# A nanobody against ribosomal protein bS6

The site on small ribosomal subunit protein bS6 from Katanobacteria posed a problem of mixed chemistry. Its strands exposed aliphatic and aromatic side chains among acidic and basic ones, so a binder had to cover oily surface without leaving charges stranded away from water.

Target sequence: MCYNHSDMTKQYELLVIGDQEVEESQFIDDVSAVLLDHAAEINKKSVWGLRTLAYPIKKKNQGRYILFEFESKSPKQIEEIVKGLRIIEAILRFSVVSVKSK

Starting nanobody, 125 residues: QVQLVESGGGSVQAGGSLRLSCAASGSISSIRIMGWFRQAPGKEREGVAALIPEFGLTYYANSVKGRFTVSLDNAKNTVYLQMNSLKPEDTALYYCAAALRWSPKALEESVYDYWGQGTQVTVSA

Modelled complex:
């Protein structure tokens, strides 16, 4: 949930769990395309690796965790990003959060 | 904006068990990672266990795998460290810590923004 409705640039984190059967670079490219299609500026992509899921998702017991750090100027863009991510079959689960100040 | 209070430390003989608690208060919706660290006399503070609640991810130092378990009670905003089969080398001051950003390096001190005061665990031979 975005904290402000202003058009000020805000920082976000996307943690995404990908199907281990999908090639890593292709998965990253697919997720990146959704972010870029909605005018996000991707600052960093961090591969966390393959990890056992706390519970099965789509009958999978493991998933590939990747963290995207990005910027966006609008809460509406975040809504569109979420919709786009939901149609990627290879995504087992994801969460997008705003970066909060201390 | 986040306060962490540890409890449950004490003295126990080798082979025994203890459960540490860490109650979080303040801006708890901002917390992304909860971690447990320990510092033995004359040694650097080291990561012991961590939890990313949003995804149920857990991390453990190799020295404690199979013996320690981290868990969360969402209703109480309290993270636990269950310590079984304790050894004298587990003797340390144990700290709870919270991070505001997700990170794959959940056992590294630099990831963490807020720290508790620590609770002493002493394991005698």
């Amino acid at each position: 949930m975005c904290y402000n409705h202003s058009d000020m640039t805000k920082q976000y984190e996307l943690l995404v769990i990908g199907d281990q059967e999908v090639e890593e670079s292709q998965f990253i490219d697919d997720v990146s395309a959704v972010l870029l299609d909605h005018a996000a500026e991707i600052n960093k992509k961090s591969v966390w690796g393959l990890r056992t899921l706390a519970y099965p998702i789509k009958k999978k017991n493991q998933g590939r965790y990747i963290l995207f750090e990005f910027e966006s100027k609008s809460p509406k863009q975040i809504e569109e990003i979420v919709k786009g991510l939901r149609i990627i079959e290879a995504i087992l689960r994801f969460s997008v959060v705003s970066v909060k100040s201390k | 904006q986040v306060q962490l209070v540890e409890s449950g430390g004490g003295s126990v003989q080798a082979g025994g068990s203890l459960r540490l608690s860490c109650a979080a208060s303040g801006s708890i919706s901002s917390i992304r990672i909860m971690g447990w660290f320990r510092q033995a006399p004359g040694k650097e503070r080291e990561g012991v266990a961590a939890l990313i609640p949003e995804f149920g991810l857990t991390y453990y130092a190799n020295s404690v795998k199979g013996r320690f378990t981290v868990s969360l009670d969402n209703a109480k905003n309290t993270v636990y460290l269950q310590m079984n089969s304790l050894k004298p080398e587990d003797t340390a001051l144990y700290y709870c810590a919270a991070a505001l950003r997700w990170s794959p390096k959940a056992l590294e001190e630099s990831v963490y923004d807020y720290w508790g005061q620590g609770t002493q665990v002493t394991v005698s031979a």

Numbering runs sequentially along each chain, not by an antibody scheme. All structures and binding outcomes here were computed, and none was measured. Each candidate carried mutations in the nanobody and was compared with the reference, the best design up to that point.

1. The first candidate had glutamate in place of Pro104, a CDR3 residue that rested against target Trp48. Predicted binding was much stronger, and this became the reference. Glu104 kept that contact and formed a salt bridge with target Arg51, while binder Tyr114 gained contact with target Lys102. A negative charge near the arginine probably helped.

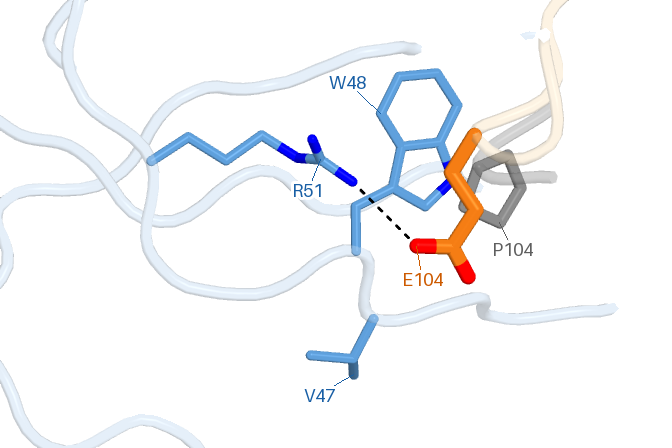
Glutamate in place of Pro104 near target Trp48 and Arg51, with the old side chain gray, the new one orange and target residues blue. Dashes in these pictures mark polar contacts in a single prediction; the description keeps to bonds found in a majority of the models.

2. Phenylalanine went in place of Tyr114, which lay against target Lys102. The prediction was essentially unchanged, and the reference stayed. The new ring made the same contact, suggesting that the hydroxyl added little.

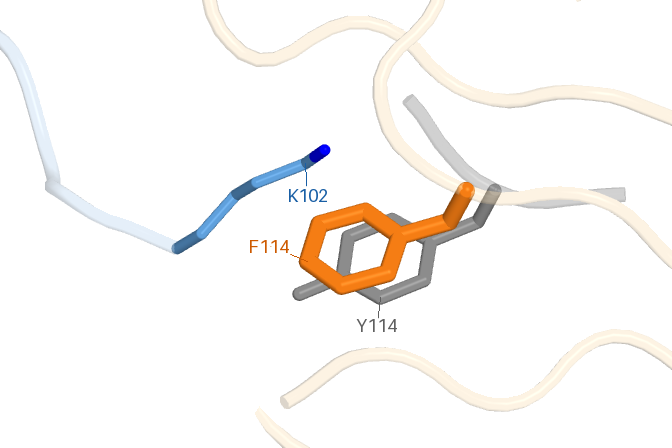
Phenylalanine in place of Tyr114, beside target Lys102.

3. In CDR2, aspartate stood in place of Glu54, which had a salt bridge and a backbone hydrogen bond with target Arg93 and also hydrogen-bonded to target Ser95. The candidate came out level in the prediction and was not kept. Only the backbone bond survived the shortening, so the other contacts appeared dispensable.

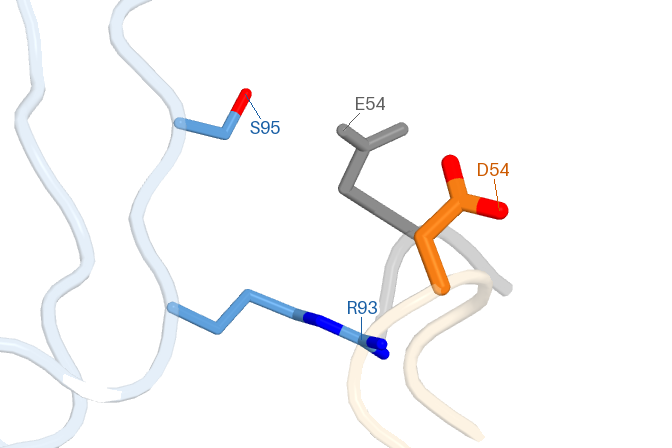
Aspartate in place of Glu54, with target Arg93 and Ser95.

4. This candidate combined glutamate in place of Phe55, valine in place of Leu57, serine in place of Leu100 and isoleucine in place of Glu104. Phe55 had covered target Leu15, Ile17, Tyr65, Arg93 and Ser95; the leucines had met target Trp48, Tyr65 and Lys102; Glu104 had paired with target Arg51. Predicted binding was far weaker, with no reliable docked arrangement. Putting charge on an oily patch was a plausible cause, though no mutation could be singled out.

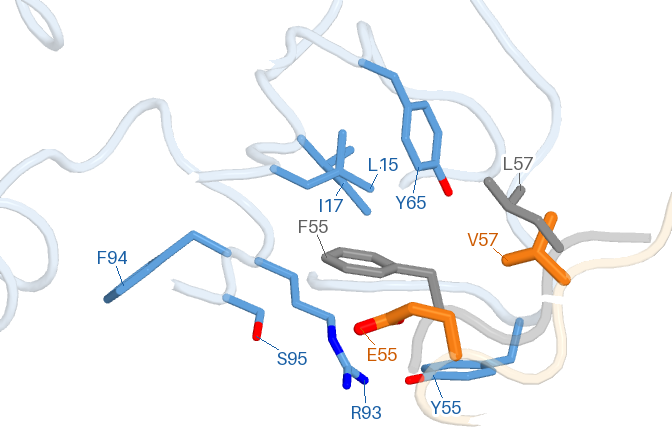
Glutamate in place of Phe55 and valine in place of Leu57, laid onto the earlier pose near target Leu15, Ile17 and Tyr65.

5. Tyrosine was tried in place of Glu104, the partner of target Trp48 and Arg51. It came out behind in the prediction. The ring still met the tryptophan but made no salt bridge, and bulk apparently could not substitute for charge.

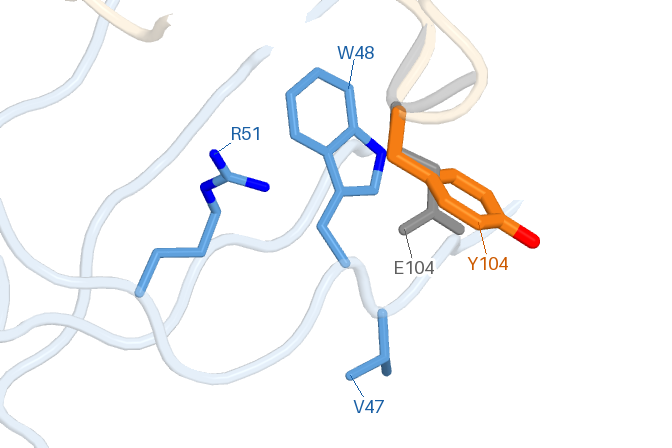
Tyrosine in place of Glu104, near target Trp48 and Arg51.

6. Next came glycine in place of Ser30, glutamine in place of Glu54, tyrosine in place of Ser103 and leucine in place of Glu104. The serines had touched target Lys100 and grazed target Trp48, respectively, and the glutamates had paired with target Arg93 and Arg51. Predicted binding was much weaker. Gly30 lost steady contact and both salt bridges disappeared. Losing the charge at binder position 104 may have contributed, as in candidate 5.

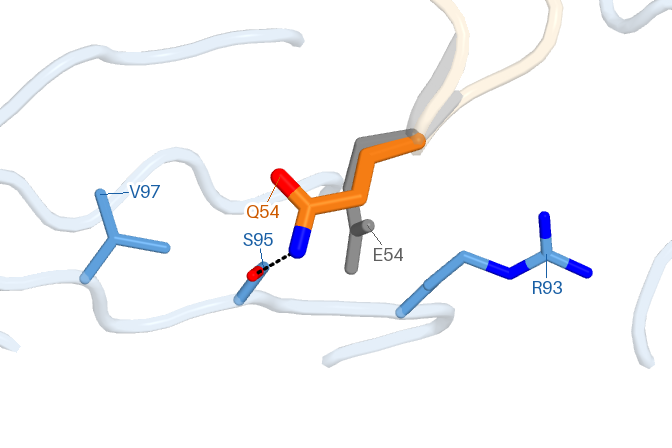
Glutamine in place of Glu54, with target Arg93, Ser95 and Val97.

7. Lysine went in place of Trp102, which contacted target Glu13, Leu15, Trp48, Leu67, Ser95 and Val97 and made a backbone hydrogen bond to that glutamate. The prediction put this candidate behind. The lysine gained a salt bridge to target Glu13 but missed target Ser95 and Val97, and binder Glu54 lost its bonds to target Arg93. A charged chain probably suited this largely hydrophobic surface less than a ring did.

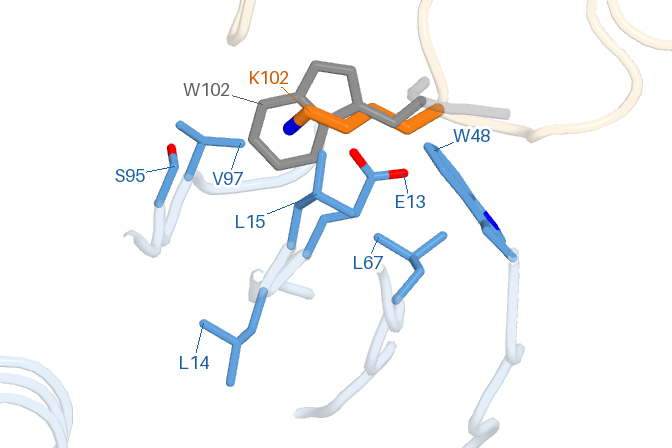
Lysine in place of Trp102, among target Glu13, Leu15, Trp48 and Leu67.

8. Leucine was put in place of Phe55, the ring spanning target Leu15, Ile17, Tyr65, Arg93 and Ser95. Predicted binding was far weaker. Leucine packed only against target Leu15, with a backbone hydrogen bond to target Tyr65, and was likely too small to cover the patch.

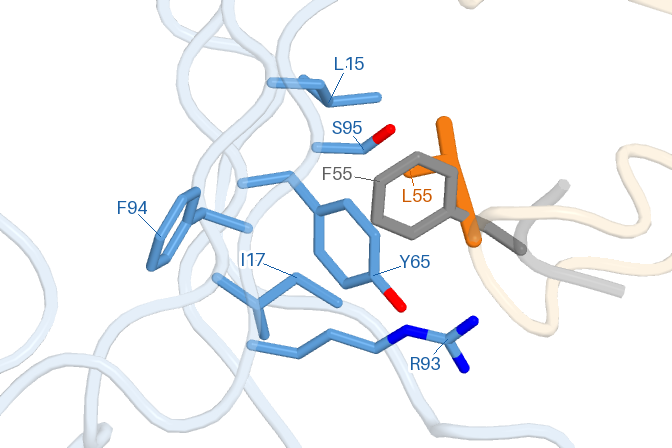
Leucine in place of Phe55, with target Leu15, Ile17 and Tyr65.

9. Isoleucine in place of Phe55 altered the same contact, centered on target Leu15, Ile17 and Tyr65. The candidate finished far behind in the prediction. Isoleucine reached only target Leu15 and Tyr65, and binder Glu54 and Trp102 each lost a polar interaction. Hydrophobicity alone seemed insufficient without a broad, flat ring.

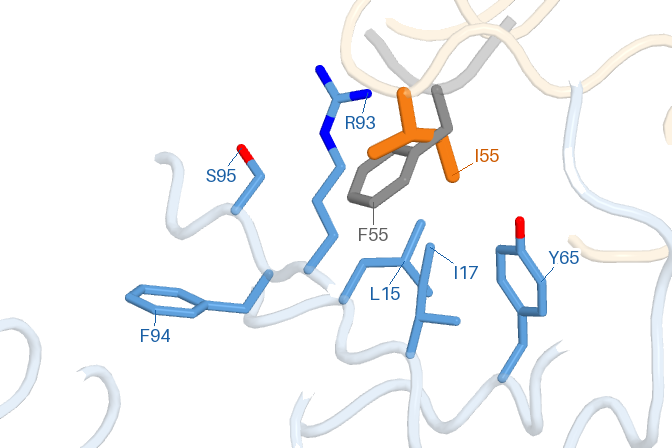
Isoleucine in place of Phe55, with target Leu15, Ile17 and Tyr65.

10. This candidate had lysine in place of Ser103, which only brushed target Trp48. Predicted binding held steady, and the reference was retained. The lysine was equally peripheral. Binder Glu54 lost its salt bridge, which again seemed to matter little.

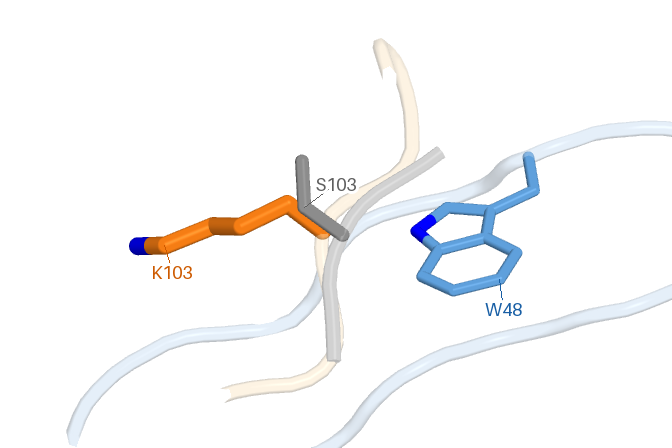
Lysine in place of Ser103, beside target Trp48.

11. Phenylalanine stood in place of Tyr59, a CDR2 residue then in glancing contact with target Trp48 and Arg51. Predicted binding was stronger, making this the new reference. Phe59 merely grazed the arginine, and binder Tyr114 lost contact with target Lys102, so the contacts did not explain the gain.

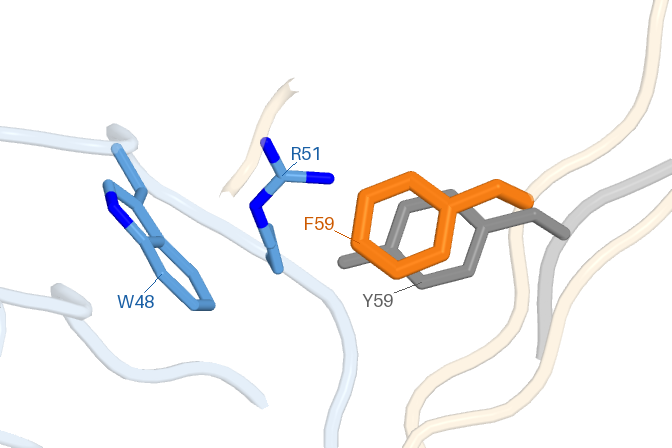
Phenylalanine in place of Tyr59, near target Trp48 and Arg51.

12. Here there was phenylalanine in place of Ile52, serine in place of Arg101, alanine in place of Ser103 and histidine in place of Asp113. Ile52 and, faintly, Ser103 had touched target Trp48; Arg101 had formed salt bridges with target Glu13 and Glu69, and Asp113 with target Lys102. The candidate came out far behind in the prediction. Phe52 added contact with target Leu15, but those salt bridges vanished, a likely cost that could not be separated from the other changes.

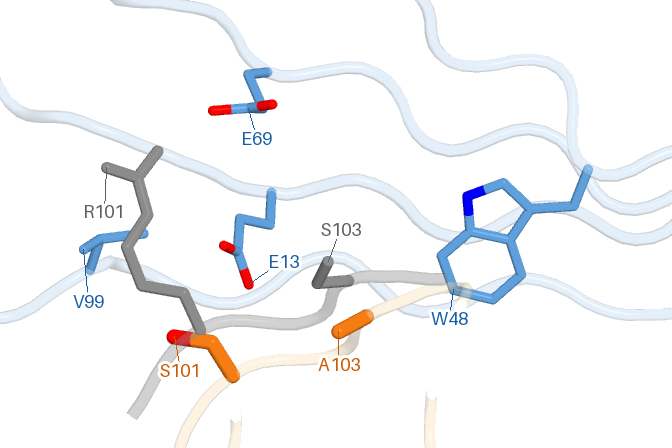
Serine in place of Arg101 and alanine in place of Ser103, near target Glu13, Trp48 and Glu69.

13. This candidate carried valine in place of Glu54, leucine in place of Gly56, isoleucine in place of Leu100 and phenylalanine in place of Trp102. In that order, the old residues had hydrogen-bonded to target Ser95, grazed target Ala54, leaned on target Lys102 and covered the surface around target Leu15 and Leu67. Predicted binding was stronger, and all four mutations entered the reference. Val54 packed against target Ser95 and made a backbone hydrogen bond to target Arg93, Leu56 stayed peripheral, Ile100 also reached target Ser101, and Phe102 kept most of the tryptophan's contacts. Binder Asp113 traded its salt bridge with target Lys102 for a backbone hydrogen bond, and binder Tyr114 regained that lysine. The fit may have improved overall, but no single mutation could be credited.

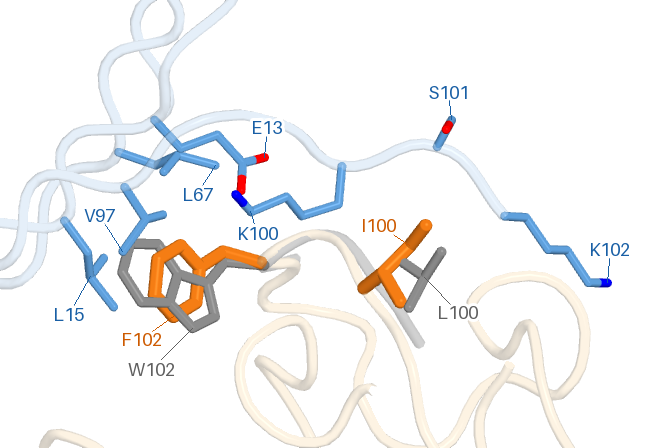
Phenylalanine in place of Trp102 and isoleucine in place of Leu100, with target Leu15, Leu67, Ser101 and Lys102.

14. Tryptophan went in place of Phe59, which skimmed target Arg51. Predicted binding was comparable, so phenylalanine stayed. The larger ring settled against target Trp48, but extra contact at this edge apparently bought little.

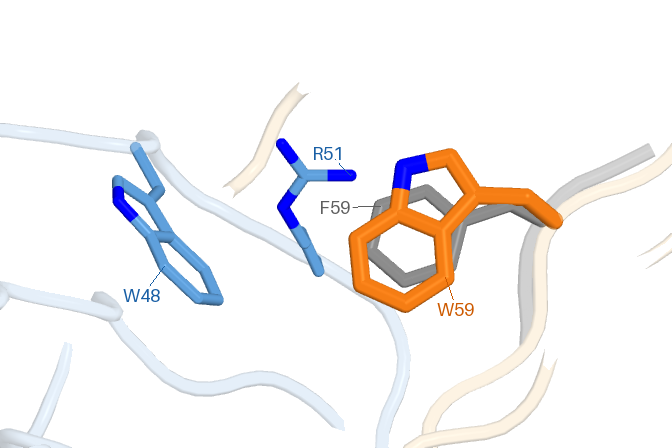
Tryptophan in place of Phe59, near target Trp48 and Arg51.

15. Aspartate was tried in place of Glu104, which touched target Trp48 and paired with target Arg51. The prediction was a tie, leaving the reference unchanged. Aspartate kept the tryptophan contact without the salt bridge. Negative charge near the arginine therefore seemed to matter more than a direct ion pair.

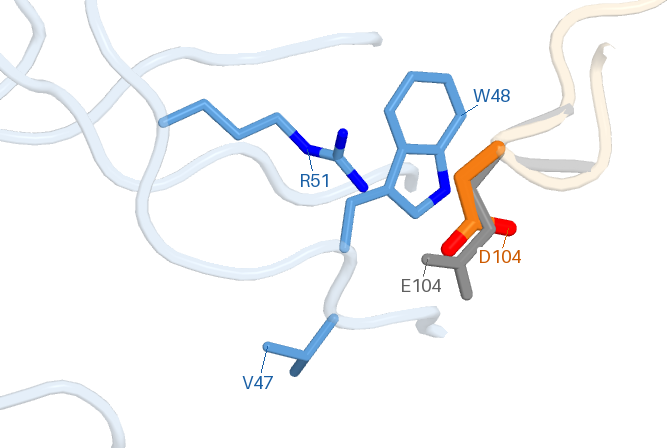
Aspartate in place of Glu104, near target Trp48 and Arg51.

16. Tyrosine stood in place of Arg101, which lay against target Val99 and formed salt bridges with target Glu13 and Glu69. Predicted binding was weaker. Tyrosine kept the packing and hydrogen-bonded to the backbone of target Lys100, but both salt bridges and some neighboring contacts were lost. The paired acids probably favored a positive partner.

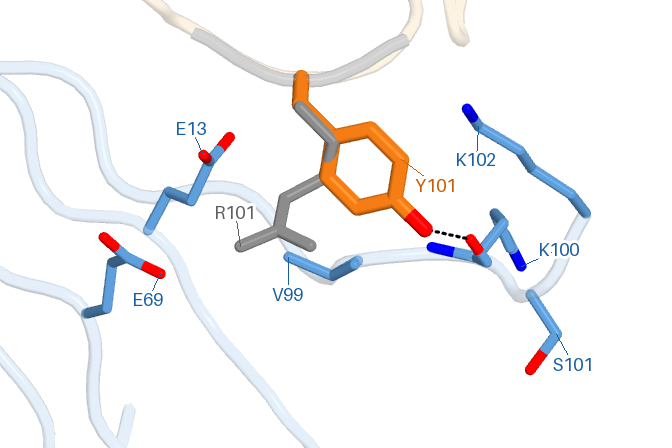
Tyrosine in place of Arg101, with target Glu13, Glu69 and Lys100.

17. This candidate had methionine in place of Phe59, glycine in place of Arg101, tyrosine in place of Glu104 and leucine in place of Tyr114. The old residues had, respectively, skimmed target Arg51, paired with target Glu13 and Glu69, paired with target Arg51 and touched target Lys102. It fell far behind in the prediction, and its placement was too uncertain to assign contacts. Removing both charges plausibly contributed, since each loss had been costly alone.

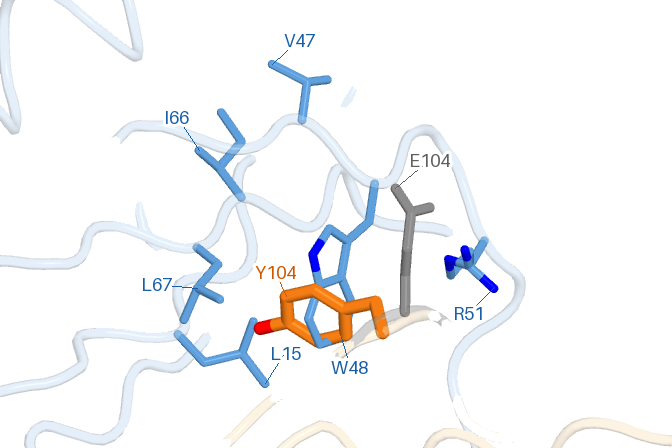
Tyrosine in place of Glu104, laid onto the earlier pose near target Trp48 and Arg51.

18. The mutations were leucine in place of Phe55, tryptophan in place of Leu57, leucine in place of Asp113 and tryptophan in place of Tyr114. The first two residues had covered the target surface from Ile17 across Tyr65 to Trp48, and the others had met target Lys102. Predicted binding was much weaker, and no dependable pose emerged. Leu55 had been damaging alone in candidate 8, though the others may have added to the loss.

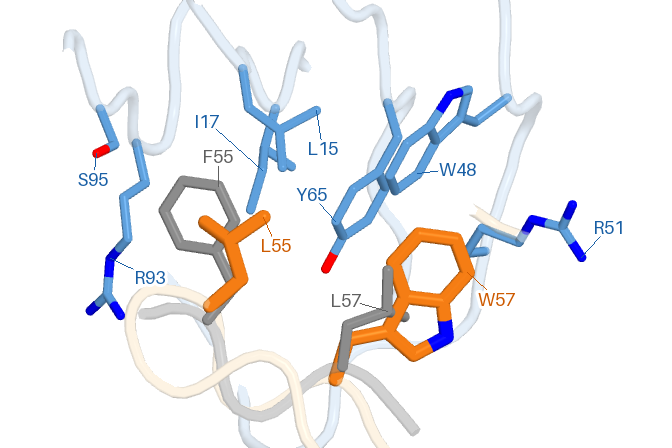
Leucine in place of Phe55 and tryptophan in place of Leu57, near target Leu15, Trp48 and Tyr65.

Candidate 13 was the best overall, with a confidently modelled interface and much stronger predicted binding than the start. It carried Val54, Leu56, Phe59, Ile100, Phe102 and Glu104.

Final nanobody: QVQLVESGGGSVQAGGSLRLSCAASGSISSIRIMGWFRQAPGKEREGVAALIPVFLLTFYANSVKGRFTVSLDNAKNTVYLQMNSLKPEDTALYYCAAAIRFSEKALEESVYDYWGQGTQVTVSA

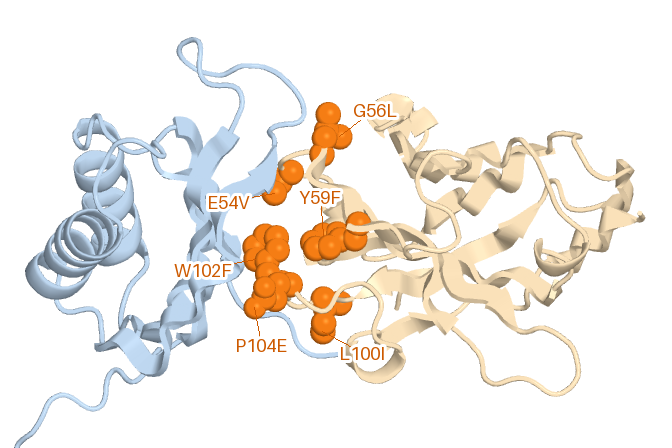
The final complex, with the target pale blue, the binder pale orange and side chains differing from the start as orange spheres.

The predictions favored an aromatic center flanked by complementary charges. At the center were binder Phe55, over target Leu15, Ile17 and Tyr65, and phenylalanine or tryptophan at binder position 102, over target Leu15, Trp48 and Leu67. On the flanks, they favored binder Arg101 facing target Glu13 and Glu69, and either acidic residue at binder position 104 near target Arg51. Phenylalanine at binder position 59 was preferred to tyrosine for unclear reasons, while binder positions 54, 103 and 114 tolerated some change. The changes to avoid were an aliphatic side chain at binder position 55, lysine at 102, and loss of the charge at 101 or 104.